# Designing a minibinder for a DUF4440 protein

The target is a DUF4440 domain-containing protein from Actinomycetota.

Target sequence: MTAEIELMEERRWQAMIDKDIDALNALLHAQMRYTHSNATVDTKDSYITAIKNKVFDYRNVETKDTEIQLIGENDLGLVNGQALISVLAGGRELTLDCRYTCLWKHTDNGWQFLAWHNTPLPK

Starting binder, 94 residues: SDEAEEEDREMLEGFAYVQRRMRKLAEELEKLDFDDPEEARQFYQRVARAIRLYESLKPDFRRALAAQGLDLDAIDELDAIVARFRRYAGFRFQ

Predicted starting complex, target first:
């Protein structure tokens, strides 16, 4: 149910912070699209490569106002919320404060992360 | 039903993940050098996230364990780890 998506959200964030490539390979859907706040888009493979090579060095995340909806035939988890993301990118520490939407799909291999999109909060 | 059994199995896999995470953090607690305030802060943030996740899901973990006829010793273990973390965090703010 939604508890499973809450768990998977935490597992994904922690794998990103830990740079746990094996966990990311298991958690990310083969068709994943990750849209960054600067409008660039990563696939599963390019996103994992970027984390492995510390193009994105995620340090911490805090989330609030998380809403999880099971839709479709309960095989899609739609997540909306706010995230404060601490990341080192290009040698500079960034704090990304954003509203986000993401999507999880239940597959034969369990819940896998399919999509990410965020919009920075206004100042 | 097969759907309910799959949900319980997936929840128990999630429980195993939380067990590994909390045990790893408990192990790290024994080795930490708190001379670096930023390292200590990052450790406490990881602990806080793990506690929130565990406490949020504990009812679902208990239900899934019971549905499979498993005892709750693992819940008692994690509750003890949470209590240890909370005592340790209290010492930091003295």
């Amino acid at each position: 149910m939604t508890a499973e998506i809450e768990l998977m959200e935490e597992r994904r964030w922690q794998a990103m912070i830990d740079k746990d490539i094996d966990a990311l390979n298991a958690l990310l859907h083969a068709q994943m699209r990750y849209t960054h706040s600067n409008a660039t888009v990563d696939t599963k493979d390019s996103y994992i490569t970027a984390i492995k090579n510390k193009v994105f060095d995620y340090r911490n995340v805090e989330t609030k106002d998380t809403e999880i909806q099971l839709i479709g035939e309960n095989d899609l988890g739609l997540v909306n919320g706010q995230a404060l993301i601490s990341v080192l990118a290009g040698g500079r520490e960034l704090t990304l404060d954003c509203r986000y939407t993401c999507l999880w799909k239940h597959t034969d291999n369990g819940w896998q992360f399919l999509a990410w999109h965020n919009t920075p909060l206004p100042k | 039903s097969d759907e309910a059994e799959e949900e319980d199995r997936e929840m128990l896999e999630g429980f195993a993940y939380v067990q590994r995470r909390m045990r790893k953090l408990a192990e790290e607690l024994e080795k930490l050098d708190f001379d670096d305030p930023e390292e200590a802060r990052q450790f406490y943030q990881r602990v806080a996230r793990a506690i929130r996740l565990y406490e949020s899901l504990k009812p679902d973990f208990r239900r899934a364990l019971a549905a499979q006829g498993l005892d709750l010793d693992a819940i008692d273990e994690l509750d003890a780890i949470v209590a240890r973390f909370r005592r340790y965090a209290g010492f930091r703010f003295q």

Every structure and outcome here is a computational prediction, and none comes from an experiment.

## Along the binder's second helix

We begin with two swaps in the binder, E6Q and L57A, and predicted affinity stays about the same. In helix 2, Leu57 rests against the target's Ala3 and Leu7, whereas alanine only grazes Leu7. Binder Phe61 now meets that leucine, which may compensate. In helix 1, Gln6 trades a faint contact with target His106 for a hydrogen bond to the backbone of Thr107. Binder Arg21 and Arg49 lose contacts with target Gln14. Gains and losses may cancel, and the starting design remains the current lead.

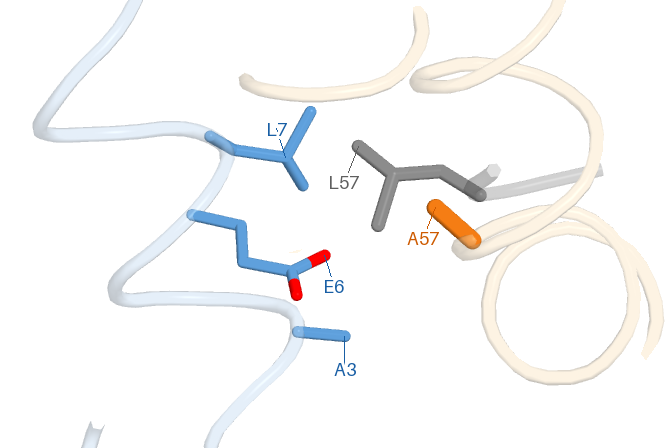
L57A beside target Ala3, Glu6 and Leu7, with the old side chain in gray, the new one in orange and the target's residues in blue. Dashes in these pictures mark polar contacts in a single prediction; the description keeps to bonds found in a majority of the models.

Next is R46L, and the model sees no real difference. The binder's Arg46 has no lasting contact with the target, and leucine just brushes target Gln14. Little is lost or gained, so we keep the arginine.

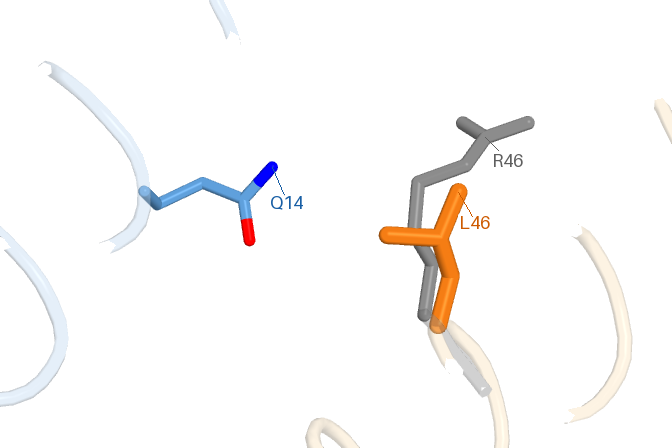
R46L near the target's Gln14.

With S56K, the prediction is again level. Binder Ser56 hydrogen-bonds to target Glu6, while lysine lies along that glutamate and forms a salt bridge. Binder Arg49 also gains a hydrogen bond to target Asn60. Why no benefit? Perhaps the charge pair barely repays the cost of displacing water and restraining a flexible side chain. Serine stays.

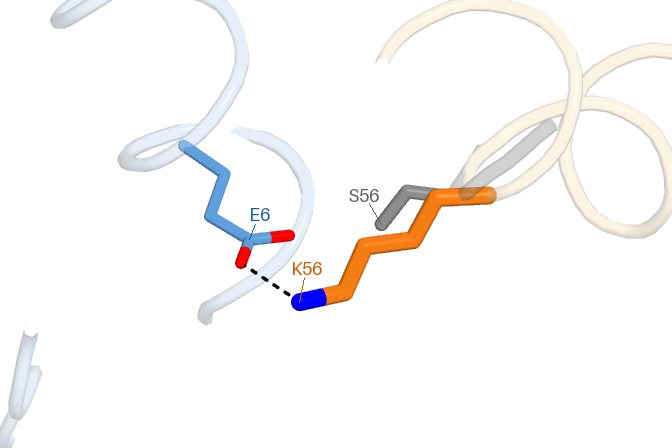
S56K with the target's Glu6.

## Around the target's Glu4

The variant carrying E7H and D60N comes out ahead in the prediction. In helix 1, binder Glu7 touches target Met1. Histidine keeps that contact and also reaches target Glu4, lying against it and making a hydrogen bond. Binder Glu6 picks up a hydrogen bond to target His106. In helix 2, Asp60 and Asn60 alike only skim target Ala3.

The histidine has the more visible role, but both swaps remove negative charge near an acidic stretch of the target, and we cannot divide the credit. Both go into the current lead.

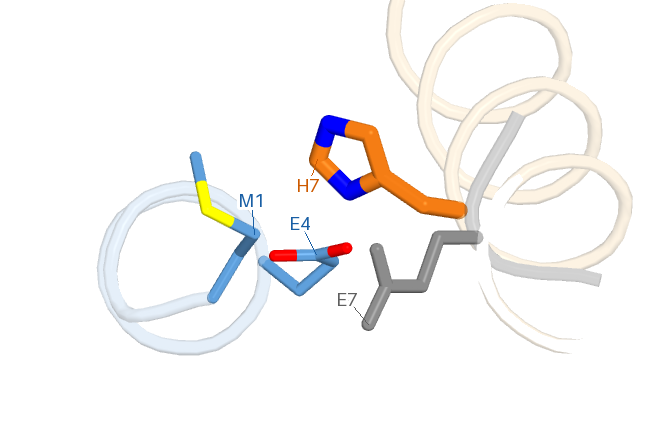
E7H beside the target's Met1 and Glu4.

One helical turn along, E10I makes the binder far more likely to bind, by the model. Binder Glu10 hydrogen-bonds to target His106, but it also puts a negative charge close to target Glu4. Isoleucine gives up the hydrogen bond and nestles against Glu4 instead. The likely explanation has two parts: the repulsion disappears, and a compact nonpolar group fits the site. Remember that even glutamate has a short hydrocarbon stem for such a group to lean on. Ile10 joins the current lead.

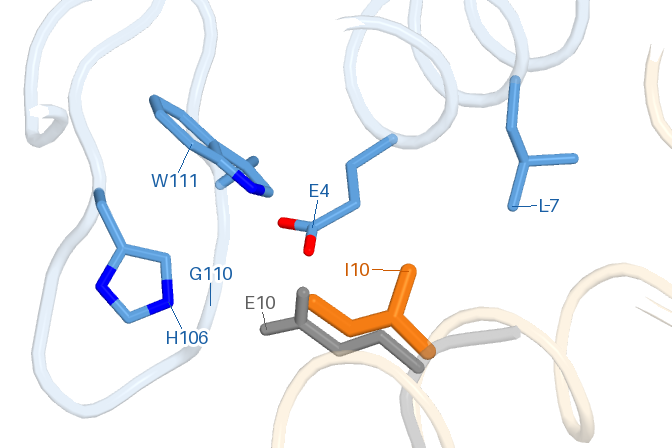
E10I among target Glu4, Leu7, His106 and Trp111.

## Facing the target's Leu7, Glu10 and Gln14

Now take R49I: predicted affinity is far lower. From helix 2, binder Arg49 forms a salt bridge with target Glu10 and a hydrogen bond with Gln14. Isoleucine can make neither, and has only glancing contact with target Glu10 and Val61. Binder Arg41 and Gln45 find new contacts with target Glu62, apparently too little to compensate. This site seems to need arginine's reach and charge, so Arg49 stays.

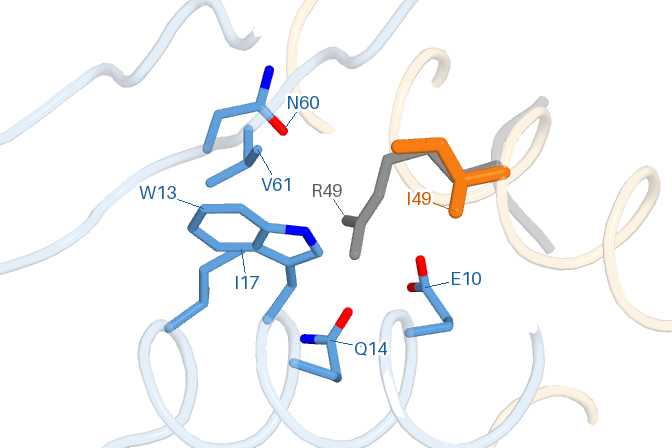
R49I facing target Glu10, Trp13, Gln14 and Val61.

Pairing G14R with N60F leaves the binder much less likely to bind, by the model. In the current lead, binder Gly14 lies just within reach of target Leu7, and binder Asn60 lightly meets target Met1 and Ala3. The variant cannot be placed on the target with any confidence, so we have no new contacts to read. Both swaps add bulk, and crowding is plausible, especially where glycine lets helix 1 approach the target. Either could be responsible, and neither is kept.

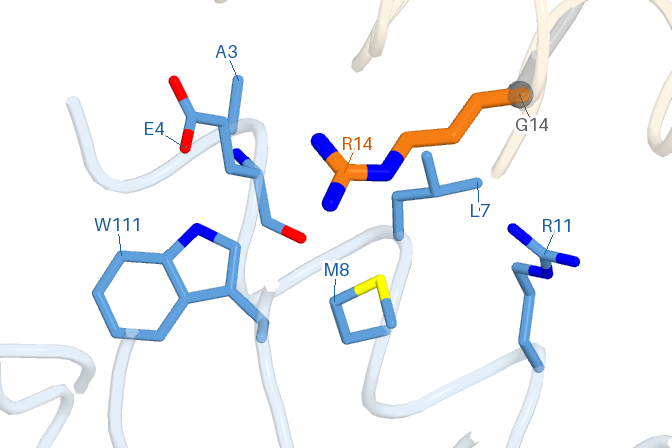
G14R, with the variant laid onto the earlier design's pose, near target Glu4, Leu7, Met8 and Arg11.

For Y17W, predicted affinity is higher. The binder's Tyr17, in helix 1, leans on target Arg11. Tryptophan spreads across target Glu10, Arg11 and Gln14, its broad ring system well suited to covering the stems of long polar side chains. Binder Arg21 loses its close fit against Gln14, and Arg49 loses its hydrogen bond there, but the wider coverage seems to outweigh both. The current lead takes Trp17.

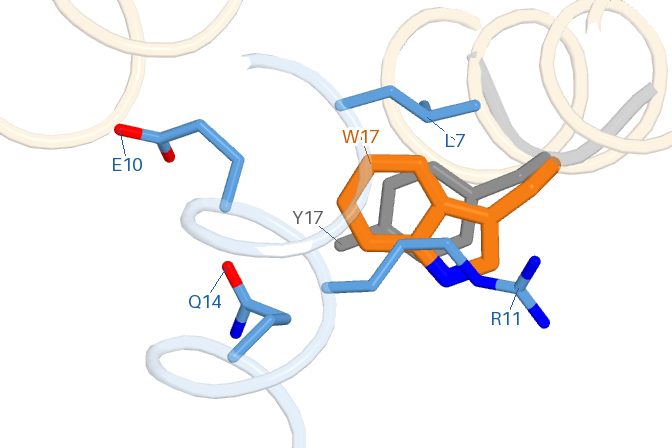
Y17W against target Leu7, Glu10, Arg11 and Gln14.

## The His106 edge and outlying positions

E6R together with Q94N ends up about even in the prediction. Binder Glu6 touches target His106 and hydrogen-bonds to it. Arginine keeps the touch but exchanges the bond for a salt bridge with target Glu4. Binder Glu3 gains a hydrogen bond to target Asn74, and binder Met11 meets target Ala3. Position 94, at the binder's tail, has no stable contact before or after. This looks like an even trade, and neither swap is adopted.

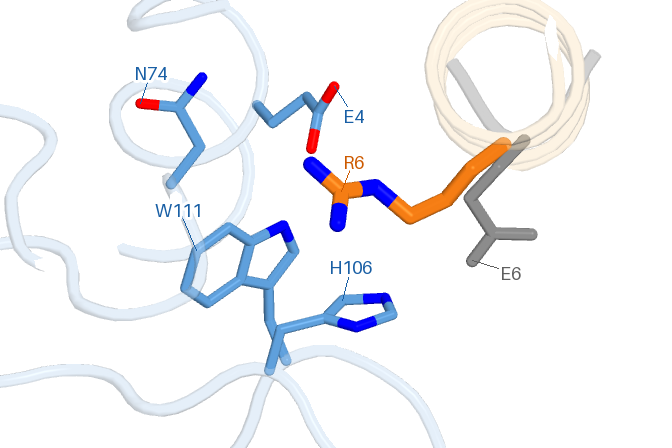
E6R near target Glu4, Asn74, His106 and Trp111.

Combine E6R with M22F, and predicted affinity again holds steady. Binder Arg6 makes the same exchange, while neither methionine nor phenylalanine at position 22 of helix 1 engages the target. Elsewhere, binder Arg21 loses a salt bridge to target Glu10 but settles against Gln14, binder Lys24 pairs with target Asp18, and binder Met11 reaches target Ala3. The reshuffling brings no net gain, and the current lead stands.

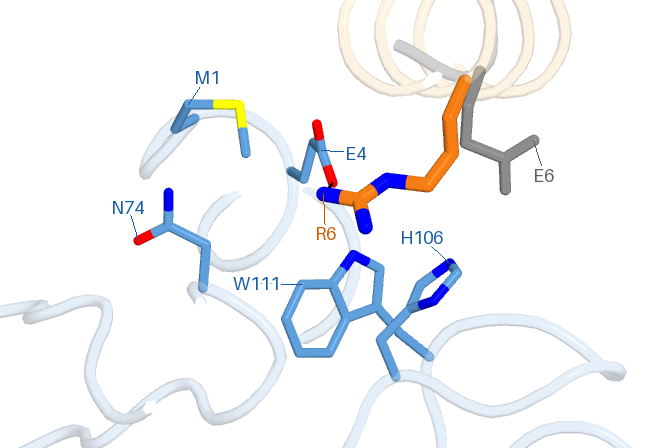
E6R, from the variant with M22F, near target Met1, Glu4 and His106.

On its own, E6R is about as likely to bind as the current lead, by the model. Here binder Arg6 forms the salt bridge to target Glu4 while keeping both the touch and the hydrogen bond with His106, and binder Met11 again meets target Ala3. The contacts look richer and do not explain the flat result. Since either charge is tolerated at this position, we stay with Glu6.

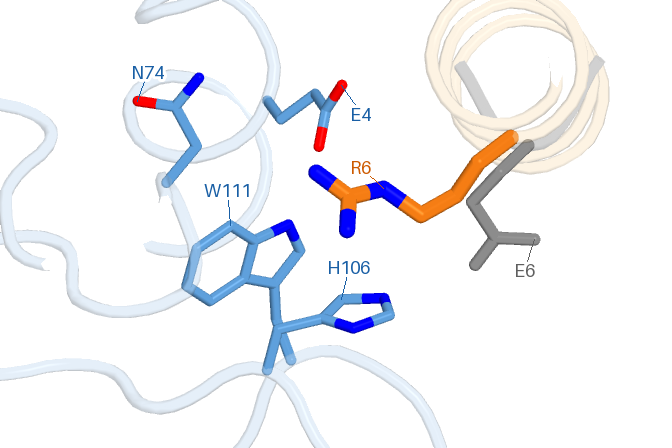
E6R alone, with target Glu4, Asn74, His106 and Trp111.

D8N with R86Y brings no appreciable change in the prediction. The binder's position 8 is in helix 1 and position 86 is in helix 3, and neither holds a contact with the target, whichever residue is present. The charges removed are probably too far away to matter. We keep neither swap.

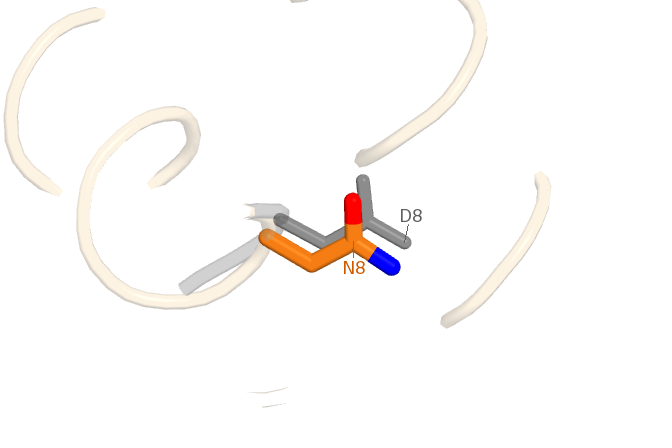
D8N, with no target residue close enough to draw.

When we try I10R, the variant comes out behind in the prediction. Like Ile10, binder Arg10 lies against target Glu4, but it forms no salt bridge despite the opposite charge. Binder Glu6 loses its hydrogen bond to target His106, although Met11 gains contact with target Ala3. Isoleucine is now predicted to beat both an acidic and a basic residue here, which suggests that nonpolar fit matters beyond simply removing repulsion. Ile10 remains.

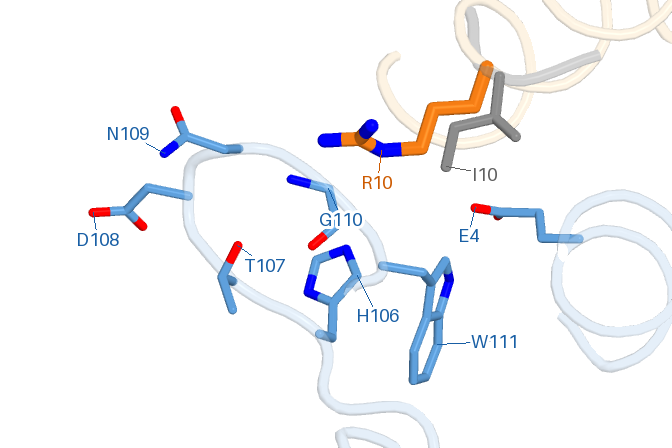
I10R among target Glu4, His106, Thr107 and Trp111.

## The second helix and the periphery

R49P lowers predicted affinity. In the current lead, binder Arg49 has its salt bridge to target Glu10 and a hydrogen bond to Thr63. Proline loses both and hardly reaches Glu10, and binder Met11's added contact with target Ala3 does not rescue it. Proline can also disturb a helix, but the feature it shares with isoleucine here is the missing polar interactions, so their loss is the simpler explanation. Arginine is retained.

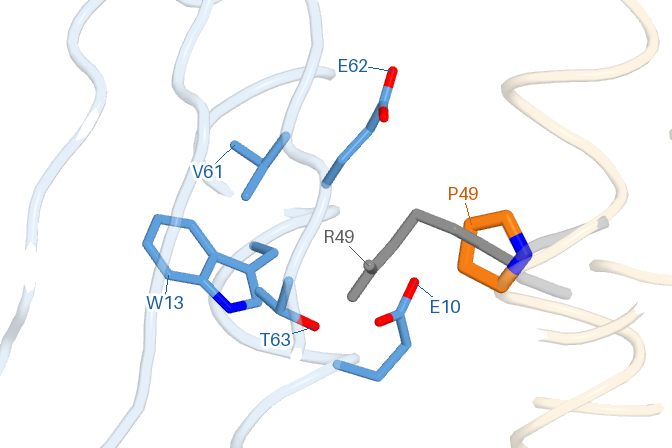
R49P facing target Glu10, Trp13, Val61 and Thr63.

The model is indifferent to E39A. The binder's Glu39 belongs to helix 2 but has no persistent partner on the target, and alanine finds none either. The current lead is unchanged.

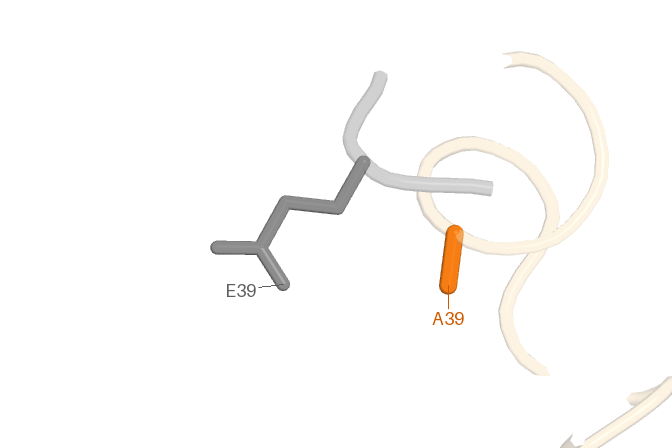
E39A, with no target residue near enough to show.

With L57S, the binder is less likely to bind, by the model. Binder Leu57 covers target Ala3 and Leu7, while serine keeps only a slight touch on Leu7. Binder Met11 now contacts both of those residues, and Arg49 lies closer along target Glu10, without making up the difference.

Recall that alanine was tolerated here, although in an earlier design and alongside another swap. So size alone may not be the issue: serine also brings a polar hydroxyl to a hydrophobic patch. We keep Leu57.

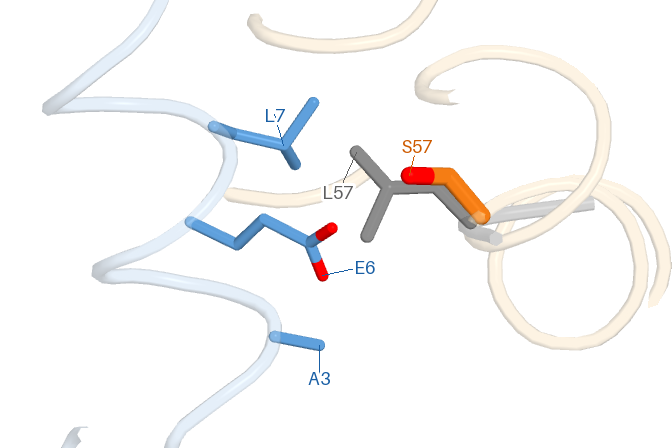
L57S beside target Ala3, Glu6 and Leu7.

D8N by itself leaves predicted affinity where it was. Neither aspartate nor asparagine at the binder's position 8 engages the target. Binder Met11 again picks up target Ala3, a contact that appears in both level and weaker variants and so tells us little. The swap is not carried forward.

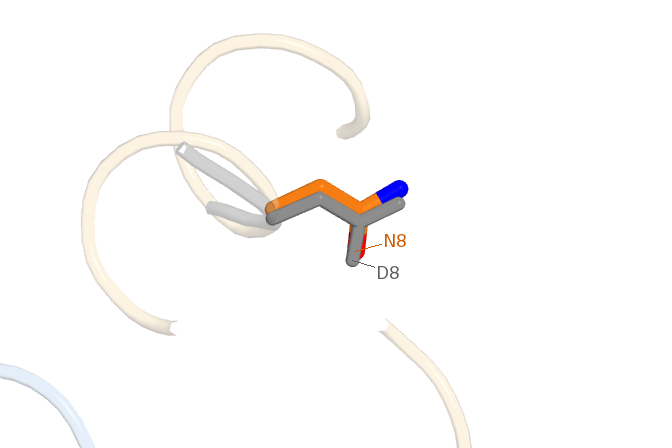
D8N alone, with no target residue within drawing distance.

Q94N alone also ties with the current lead in the prediction. Shortening this amide side chain in the binder's terminal loop neither makes nor breaks a stable contact with the target, and Gln94 stays.

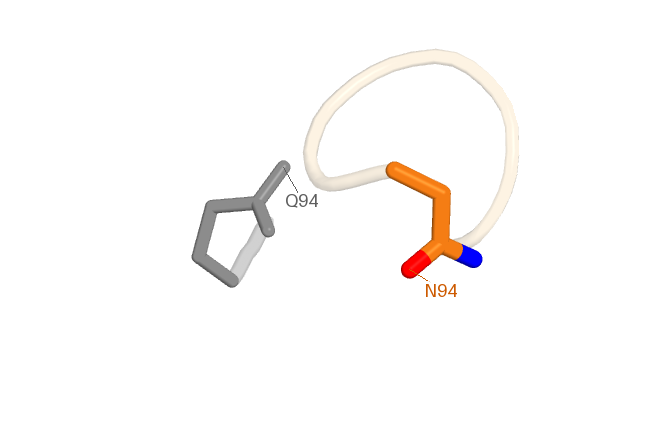
Q94N, with the old binder laid onto the new pose and no target residue close enough to draw.

## The interface as a whole

The best design overall carries E7H, E10I, Y17W and D60N. Its predicted affinity is far higher than that of the starting design, and the model is confident about its interface.

Final sequence: SDEAEEHDRIMLEGFAWVQRRMRKLAEELEKLDFDDPEEARQFYQRVARAIRLYESLKPNFRRALAAQGLDLDAIDELDAIVARFRRYAGFRFQ

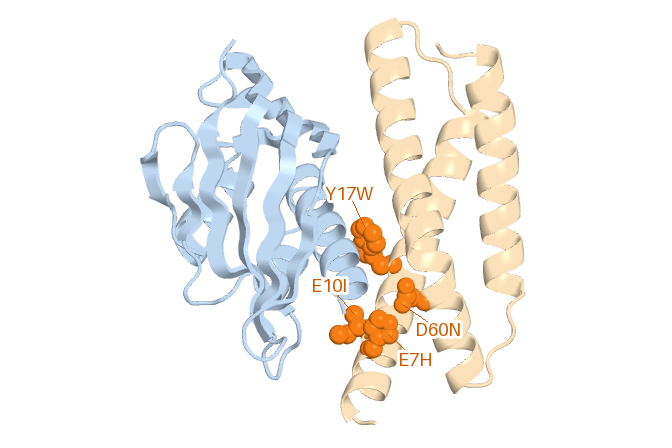
The whole final complex, with the target in pale blue, the binder in pale orange and the side chains that differ from the start as orange spheres.

So what does this target want? The predictions favor a binder whose first two helices engage the target's N-terminal helix and reach the neighboring strands.

On binder helix 1, they favor a compact hydrophobic residue at position 10, against target Glu4, and a broad aromatic at position 17, across target Glu10, Arg11 and Gln14. His7 hydrogen-bonds to target Glu4, though its predicted benefit is seen only together with Asn60. Binder Met11 also rests against Glu4, and Arg21 makes polar contacts with target Glu10 and Gln14.

On binder helix 2, they favor arginine at position 49, paired with target Glu10, and a nonpolar residue at position 57, by target Ala3 and Leu7. Binder Leu53 lies over target Glu6 and Glu10, and Gln45 hydrogen-bonds to target Asn60, though neither is varied here. Binder positions 6 and 56 accept more than one polar side chain, and the swaps away from the interface make little difference.

The predictions argue against glutamate or arginine at binder position 10, against giving up Arg49, against serine at 57, and against adding bulk at 14 and 60 together. They also caution against chasing salt bridges: the new ones at positions 6 and 56 bring no predicted gain, while a large gain comes from trading a charged, hydrogen-bonding side chain for a nonpolar one that fits.